# An antibody Fv against a ribbon-helix-helix protein

The starting design is an antibody Fv that sits across a strand, a loop and the neighbouring helices of its target, a ribbon-helix-helix domain-containing protein. All structures and binding effects here are computed estimates that await experimental testing.

Target: MPGLRKRSVNLAGHATSVALEPEFWVVLETMAKERRISLAALIAELDTKRGESLLASFCRLSALAFVQQKAGGSKKRKPEGV

Starting design: VH: QVQLQESGPGLVKPSETLSLTCTVSGFSDSDFEHHWVRQAPGKGLEWLGVILESGLTAYNTPFTSRLTISVDTSKNQFSLKLSSVTAADTAVYYCARAVDDKLDHWGQGTLVTVSS VL: EIVLTQSPDFQSVTPKEKVTITCRASQSVLNLLHWYQQKPDQSPKLLIKHAKTLASGIPSRFSGSGSGTDFTLTINSLEAEDAATYYCQQSYDYPTTFGQGTKLEIK

Folding the sequences together gives this model.
């Protein structure tokens, strides 16, 4: 059973490999689609925002935050105190 | 080695639906996207749309009401349907595969003529 | 939608000359800009990926440069087989778009 899927991405002129569980790739694709950008563009933006975090970890946490936002805000109101 | 092959009718009547299938063969160790691109005779390349492995789609703006891209993973095929065609839809239609964000592999293309 | 404008539209060139083709994006696409070669009656072929990386099997006389909005494809010593139409393509947003093309002919 494959636990991770790898993607090669070109970040700032360097090829790098990001390995995430398939469920996270699905969420990241959805995030990118909502913004009408490519997955490659989204990963490039996350790379600029991750600071000292590992890119894979930052991608997972970003995907988690996205899902948590959707669950908390489903009633036309933003969740209070999140 | 990945190979793509378009198939479908070369002649379609105005107002009908253009329907094409792309058959993908060969091995790939990466996730990929399936794109359709067309080229009218003597003109440049025009991107039509994409279907991601997840099933998510994106379509070029002029085609959002007429275009459907779908995939049948059990047959390694993806399809294009373009409804309500006119002579302006006469073109060579290419299927293409992107690993990541660039179109690495292209089919040979198939000419579709829209004429009475 | 991101518009890509190539220059020139057409160029007639002598073998062994250096050829430069430009592509300007209406907004930044980072390095998510690719170049394709299309010979007469053939499918497009990926030539340069991510602005400057040669695709597999592409001769070293081809090179790419640029980032953001301004990109250049260079053929350092043109060969007869390089007669083709060249397209840039951005993969930053949807719809992904192509430049209008640059046709090169050999004198």

Numbering runs sequentially along each chain, without an antibody scheme. In CDR-L3, light-chain S91 to Y94 lie along the target's R36–S38 loop, making backbone hydrogen bonds, and Y92 also reaches target A41 and E45. Light-chain L32 covers target A40 and A41, while light-chain N31 and H50 meet the strand at N10. Heavy-chain D31 and E53 form salt bridges with target R5, CDR-H2 rests against E29 and K33, and heavy-chain D101 touches A40.

## Around the heavy-chain loops and CDR-L3

Heavy-chain S54D and K102A with light-chain S91M: predicted binding is down against the starting design. S54 hydrogen-bonds to target E29, S91 makes a backbone bond to S38, and K102 has no lasting contact. The variant cannot be placed reliably, so repulsion between the new aspartate and E29 is only a plausible cause.

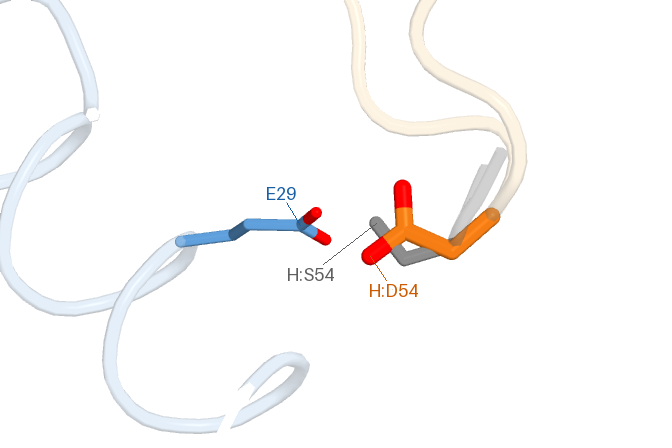
Heavy-chain S54D beside target E29, with the old side chain gray, the new one orange and target residues blue. The close-ups each come from a single predicted structure, whose polar contacts are dashed; some don't hold up in repeat predictions, and the text doesn't count them.

The variant with light-chain H50Q and Y94Q behaves as a poorer binder in the prediction. H50 lies against target N10, and Y94 covers I37 and S38 while bonding to R36. No dependable pose emerges, but flexible glutamines may replace those flat rings badly.

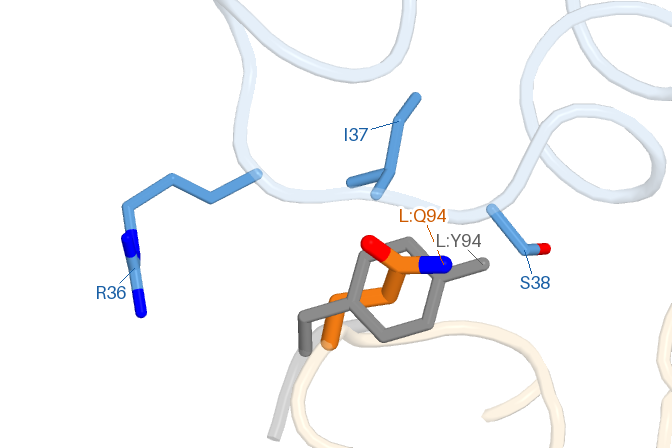
Light-chain Y94Q beside target R36, I37 and S38.

There is reason to expect that heavy-chain L56K with light-chain N31S makes binding weaker. L56 rests on target E29 and K33, and N31 hydrogen-bonds to N10. The new arrangement is uncertain, though lysine could repel K33 and serine could fall short of N10.

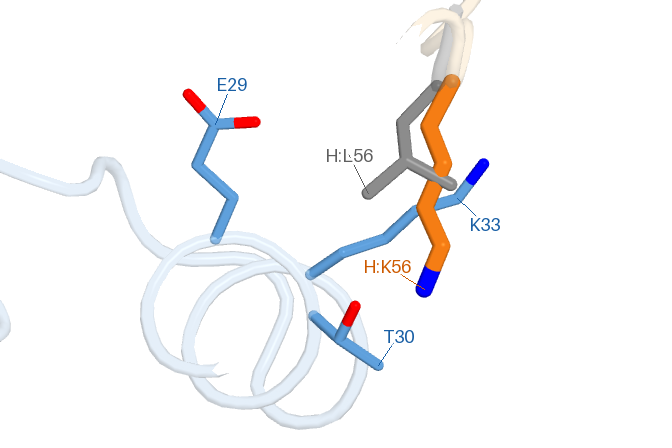
Heavy-chain L56K, laid onto the earlier design's pose, with target E29, T30 and K33.

Predicted affinity after heavy-chain D100A and D101S with light-chain N31S stands below that of the start. D100 only grazes target R7 to V9, D101 contacts A40, and N31 bonds to N10. Removing acids near R7 may hurt, but there is no trustworthy pose, and N31S could equally be responsible.

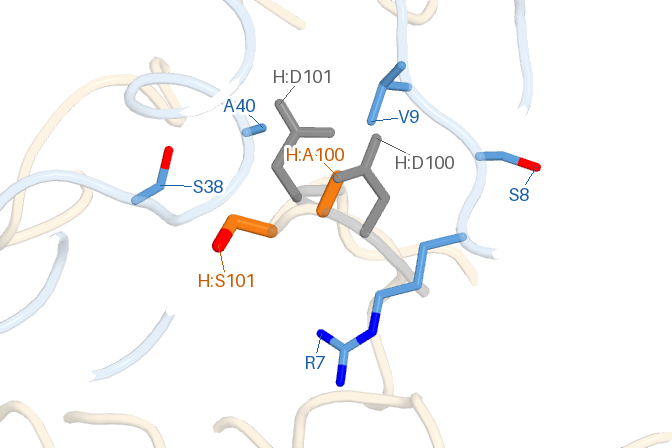
Heavy-chain D100A and D101S with target R7, S8, V9, S38 and A40.

What heavy-chain S54T and light-chain Y94E do to modelled binding is weaken it. Threonine adds a branch where serine bonds to target E29, and glutamate replaces the ring covering I37 and S38. The new contacts are unresolved, though a charge should suit nonpolar I37 poorly.

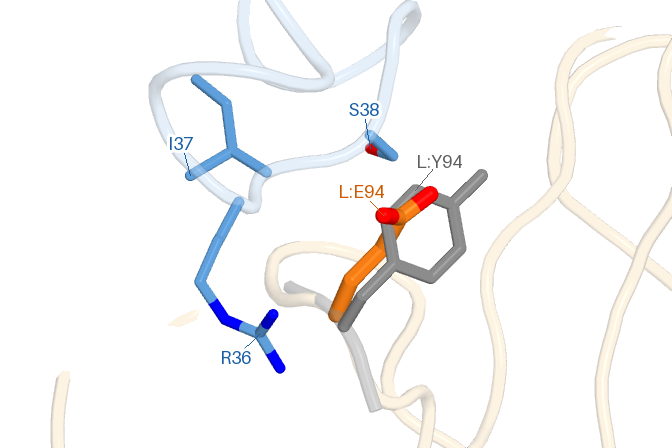
Light-chain Y94E beside target R36, I37 and S38.

With heavy-chain D31K and light-chain S91N, predicted binding is down against the start. D31 pairs with target R5, so lysine would turn attraction into repulsion. Asparagine might also crowd the backbone bond from position 91 to target S38. Without a settled pose, both remain inferences.

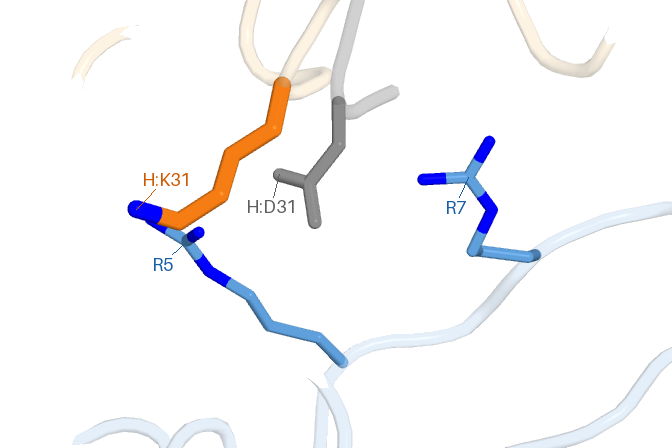
Heavy-chain D31K, laid onto the earlier design's pose, with target R5 and R7.

## CDR-L3 along the target's R36–S38 loop

The variant with heavy-chain L56W and light-chain S91T and Y94I is modelled as an improved binder and becomes the current lead. W56 lies on target K33 but leaves E29, T91 retains the bond to S38, and I94 keeps the main-chain pairing with R36 while touching R36 and I37. Light-chain L30 gains target A44, although hydrogen bonds from heavy-chain S54 and T57 and a light-chain Y92 bond to S38 go. Nonpolar packing may outweigh those losses, but no single swap can take the credit.

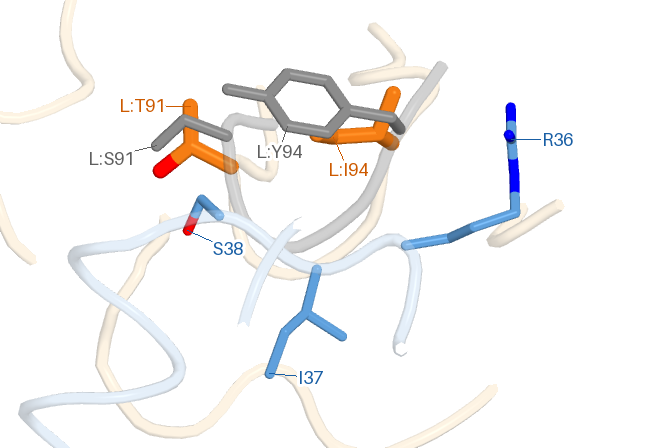
Light-chain Y94I and S91T with target R36, I37 and S38.

Light-chain T53L and I94Y can be expected to make binding stronger, and both carry forward. Where threonine only brushes target N10 and G13, leucine settles against them. The restored tyrosine adds S38 to its contacts with R36 and I37. Heavy-chain S54 also bonds to target K33, and light-chain D93 meets I37. Both larger side chains plausibly cover more surface.

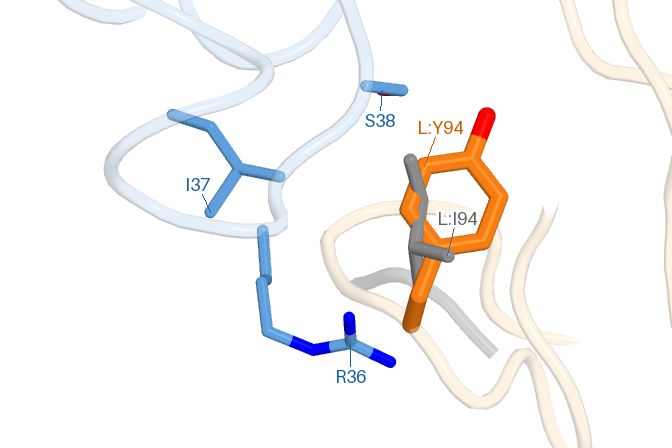
Light-chain I94Y beside target R36, I37 and S38.

Computed affinity after heavy-chain D29V and light-chain T91A stands far above that of the current lead, which this variant replaces. Position 29 has no steady contact before or after, and alanine keeps threonine's backbone bond to target S38, so local contacts do not explain the gain. Elsewhere, heavy-chain D100 now forms a salt bridge with target R7 and touches A40, and light-chain Y92 regains its bond to S38. Heavy-chain D31 loses its bridges to R5 and R7, and heavy-chain S54 its bond to K33. The Fv may be seated differently.

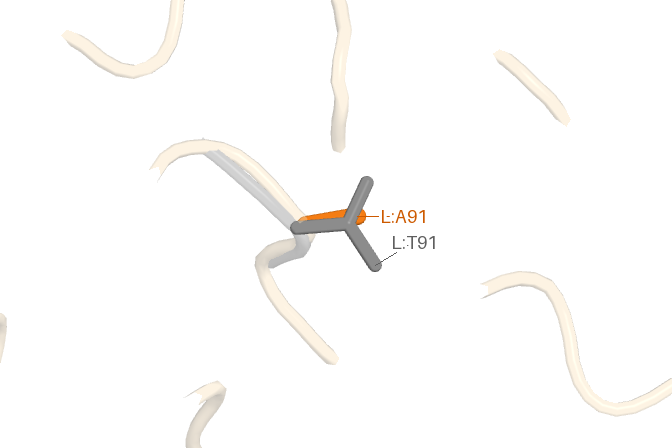
Light-chain T91A, with no target residue near enough to be drawn.

Light-chain A91S and Y92T weaken predicted binding sharply. Both positions keep backbone bonding to target S38, but threonine touches only A41, giving up tyrosine's coverage of I37 and E45 and its hydrogen bond to E45. CDR-L1 also loses contacts with target N10, A40 and E45. The missing ring seems the likelier cause, though the swaps are not separated.

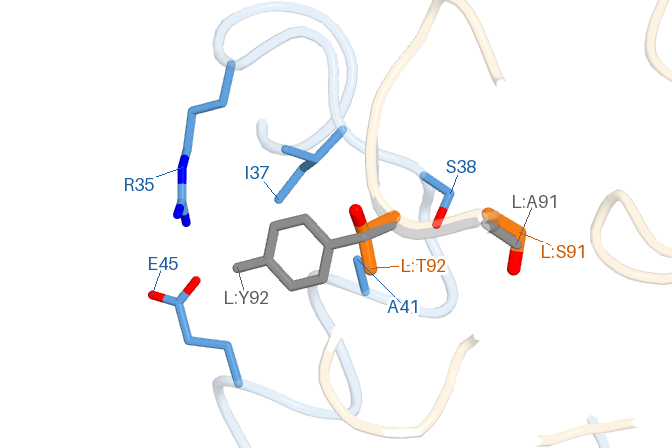
Light-chain Y92T and A91S with target R35, I37, S38, A41 and E45.

## The light chain over the target's A40–E45 helix

Light-chain N31H, L32A and Y92R: predicted binding is far down against the current lead. In the lead, N31 bonds to the backbone of target N10, L32 covers A40 and A41, and Y92 spans loop and helix. The variant has no reliable placement, but its swaps would plausibly strip nonpolar cover from those alanines.

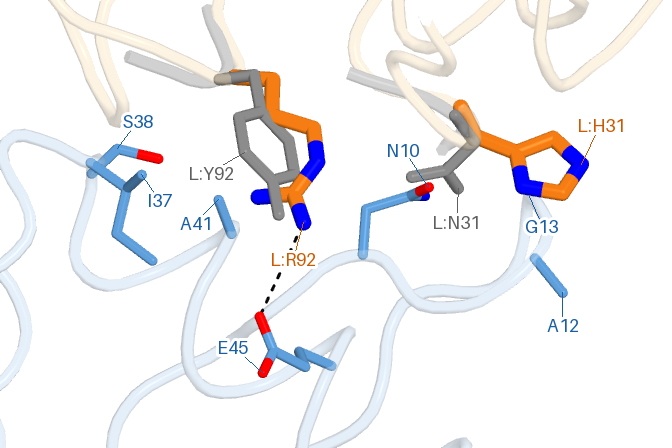
Light-chain Y92R and N31H with target N10, A12, G13, I37, S38, A41 and E45.

The variant with heavy-chain S54R and light-chain L32Y comes out as a much poorer predicted binder. S54 only skims target K33, while L32 fits against A40 and A41. The new geometry is undetermined; tyrosine may be too bulky for the helix face, and arginine may repel K33.

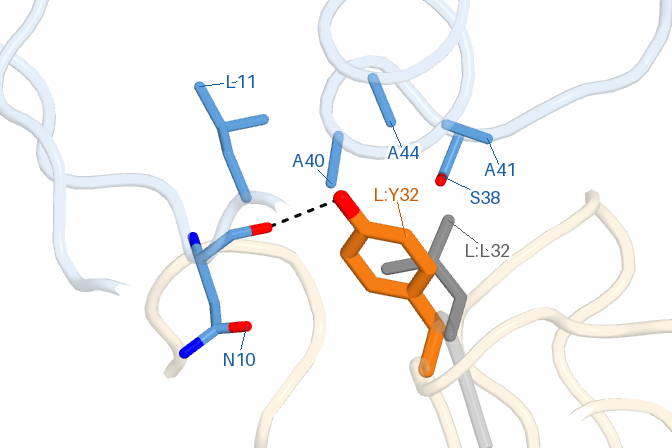
Light-chain L32Y with target N10, L11, S38, A40, A41 and A44.

There is reason to expect weaker binding from light-chain L53W, Y92H and D93Y. Histidine keeps tyrosine's packing and its hydrogen bond to target E45, but only part of the bonding to S38. W53 stays on target G13 and adds a bond to its backbone, Y93 touches I37 as aspartate does, and light-chain Y94 gains packing against R36. These largely preserved contacts do not readily explain the drop.

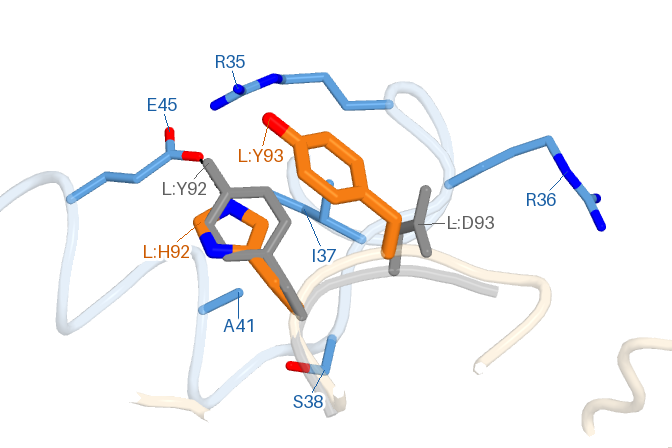
Light-chain Y92H and D93Y with target R35 to S38, A41 and E45.

Modelled affinity after heavy-chain S54Y and light-chain L30N stands far below that of the current lead. Y54 reaches target E29, where serine only grazes K33. However, N30 scarcely meets A44, whereas leucine covers A44 and E45, and light-chain Y92 loses its packing against E45. This edge of the helix appears to prefer a nonpolar partner.

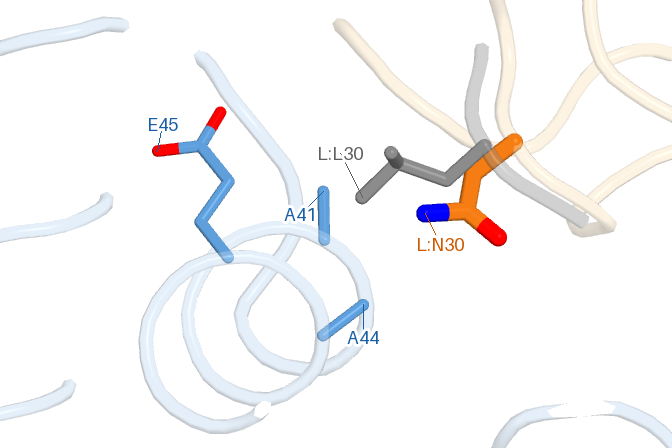
Light-chain L30N beside target A41, A44 and E45.

## CDR-H2 and CDR-L2 at the flanks

Heavy-chain A58F and light-chain H50T leave predicted binding about as it is, and neither carries forward. Phenylalanine lies against target K33 and R36, where alanine hardly reaches R36, and threonine keeps histidine's contact with N10. Light-chain N31 loses its bond to N10 and light-chain Y92 its packing on E45, so gains and losses may cancel.

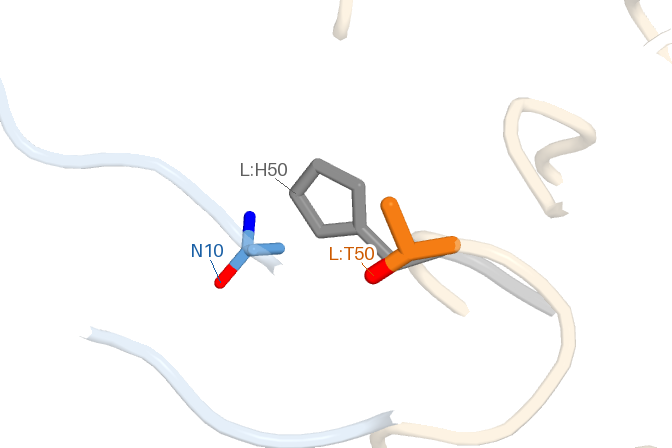
Light-chain H50T beside target N10.

With heavy-chain L52N and light-chain L53I and Y94T, predicted binding is far down. Position 52 has no persistent contact either way, and I53 leaves target G13 and merely brushes N10. T94 keeps the main-chain bond to R36 but uncovers I37 and S38. Light-chain N31 and D93 also lose their contacts. Backbone pairing alone probably cannot replace a large side chain at 94.

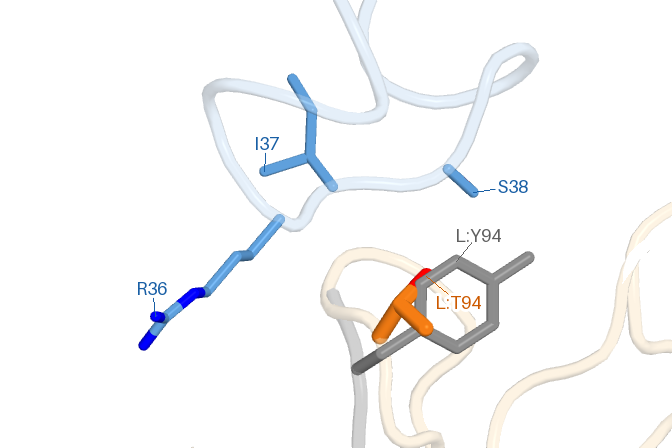
Light-chain Y94T beside target R36, I37 and S38.

## The whole interface

The best design overall carries heavy-chain D29V and L56W with light-chain T53L and S91A. Its interface is confidently modelled, and its predicted binding is far better than that of the start.

Final design: VH: QVQLQESGPGLVKPSETLSLTCTVSGFSVSDFEHHWVRQAPGKGLEWLGVILESGWTAYNTPFTSRLTISVDTSKNQFSLKLSSVTAADTAVYYCARAVDDKLDHWGQGTLVTVSS VL: EIVLTQSPDFQSVTPKEKVTITCRASQSVLNLLHWYQQKPDQSPKLLIKHAKLLASGIPSRFSGSGSGTDFTLTINSLEAEDAATYYCQQAYDYPTTFGQGTKLEIK

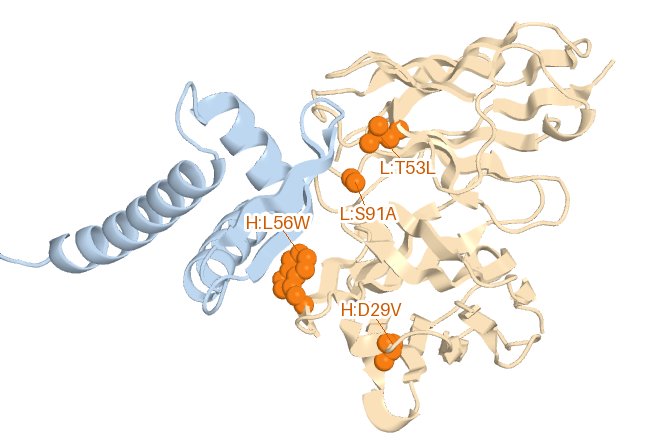
The final complex, with the target pale blue, the binder pale orange and side chains that differ from the start as orange spheres.

The predictions favor a binder whose CDR-L3 pairs with the backbone of the target's R36–S38 loop. They favor tyrosine at light-chain 92, covering target I37 and A41 and bonding to E45, a large hydrophobic side chain at 94, preferably tyrosine, and a small residue at 91. Light-chain leucines at 30 and 32 suit the alanine-rich helix face, while light-chain N31, H50 and L53 hold target N10 and G13. Heavy-chain D100 supplies an acid for target R7, and heavy-chain W56 a broad surface for K33.

The predictions argue against shrinking light-chain 92, putting small or strongly polar residues at 94, making 30 polar, or greatly changing the size of 32. Every variant that replaces heavy-chain S54 also ranks lower. Because the swaps always come in combination, each of these preferences remains an inference.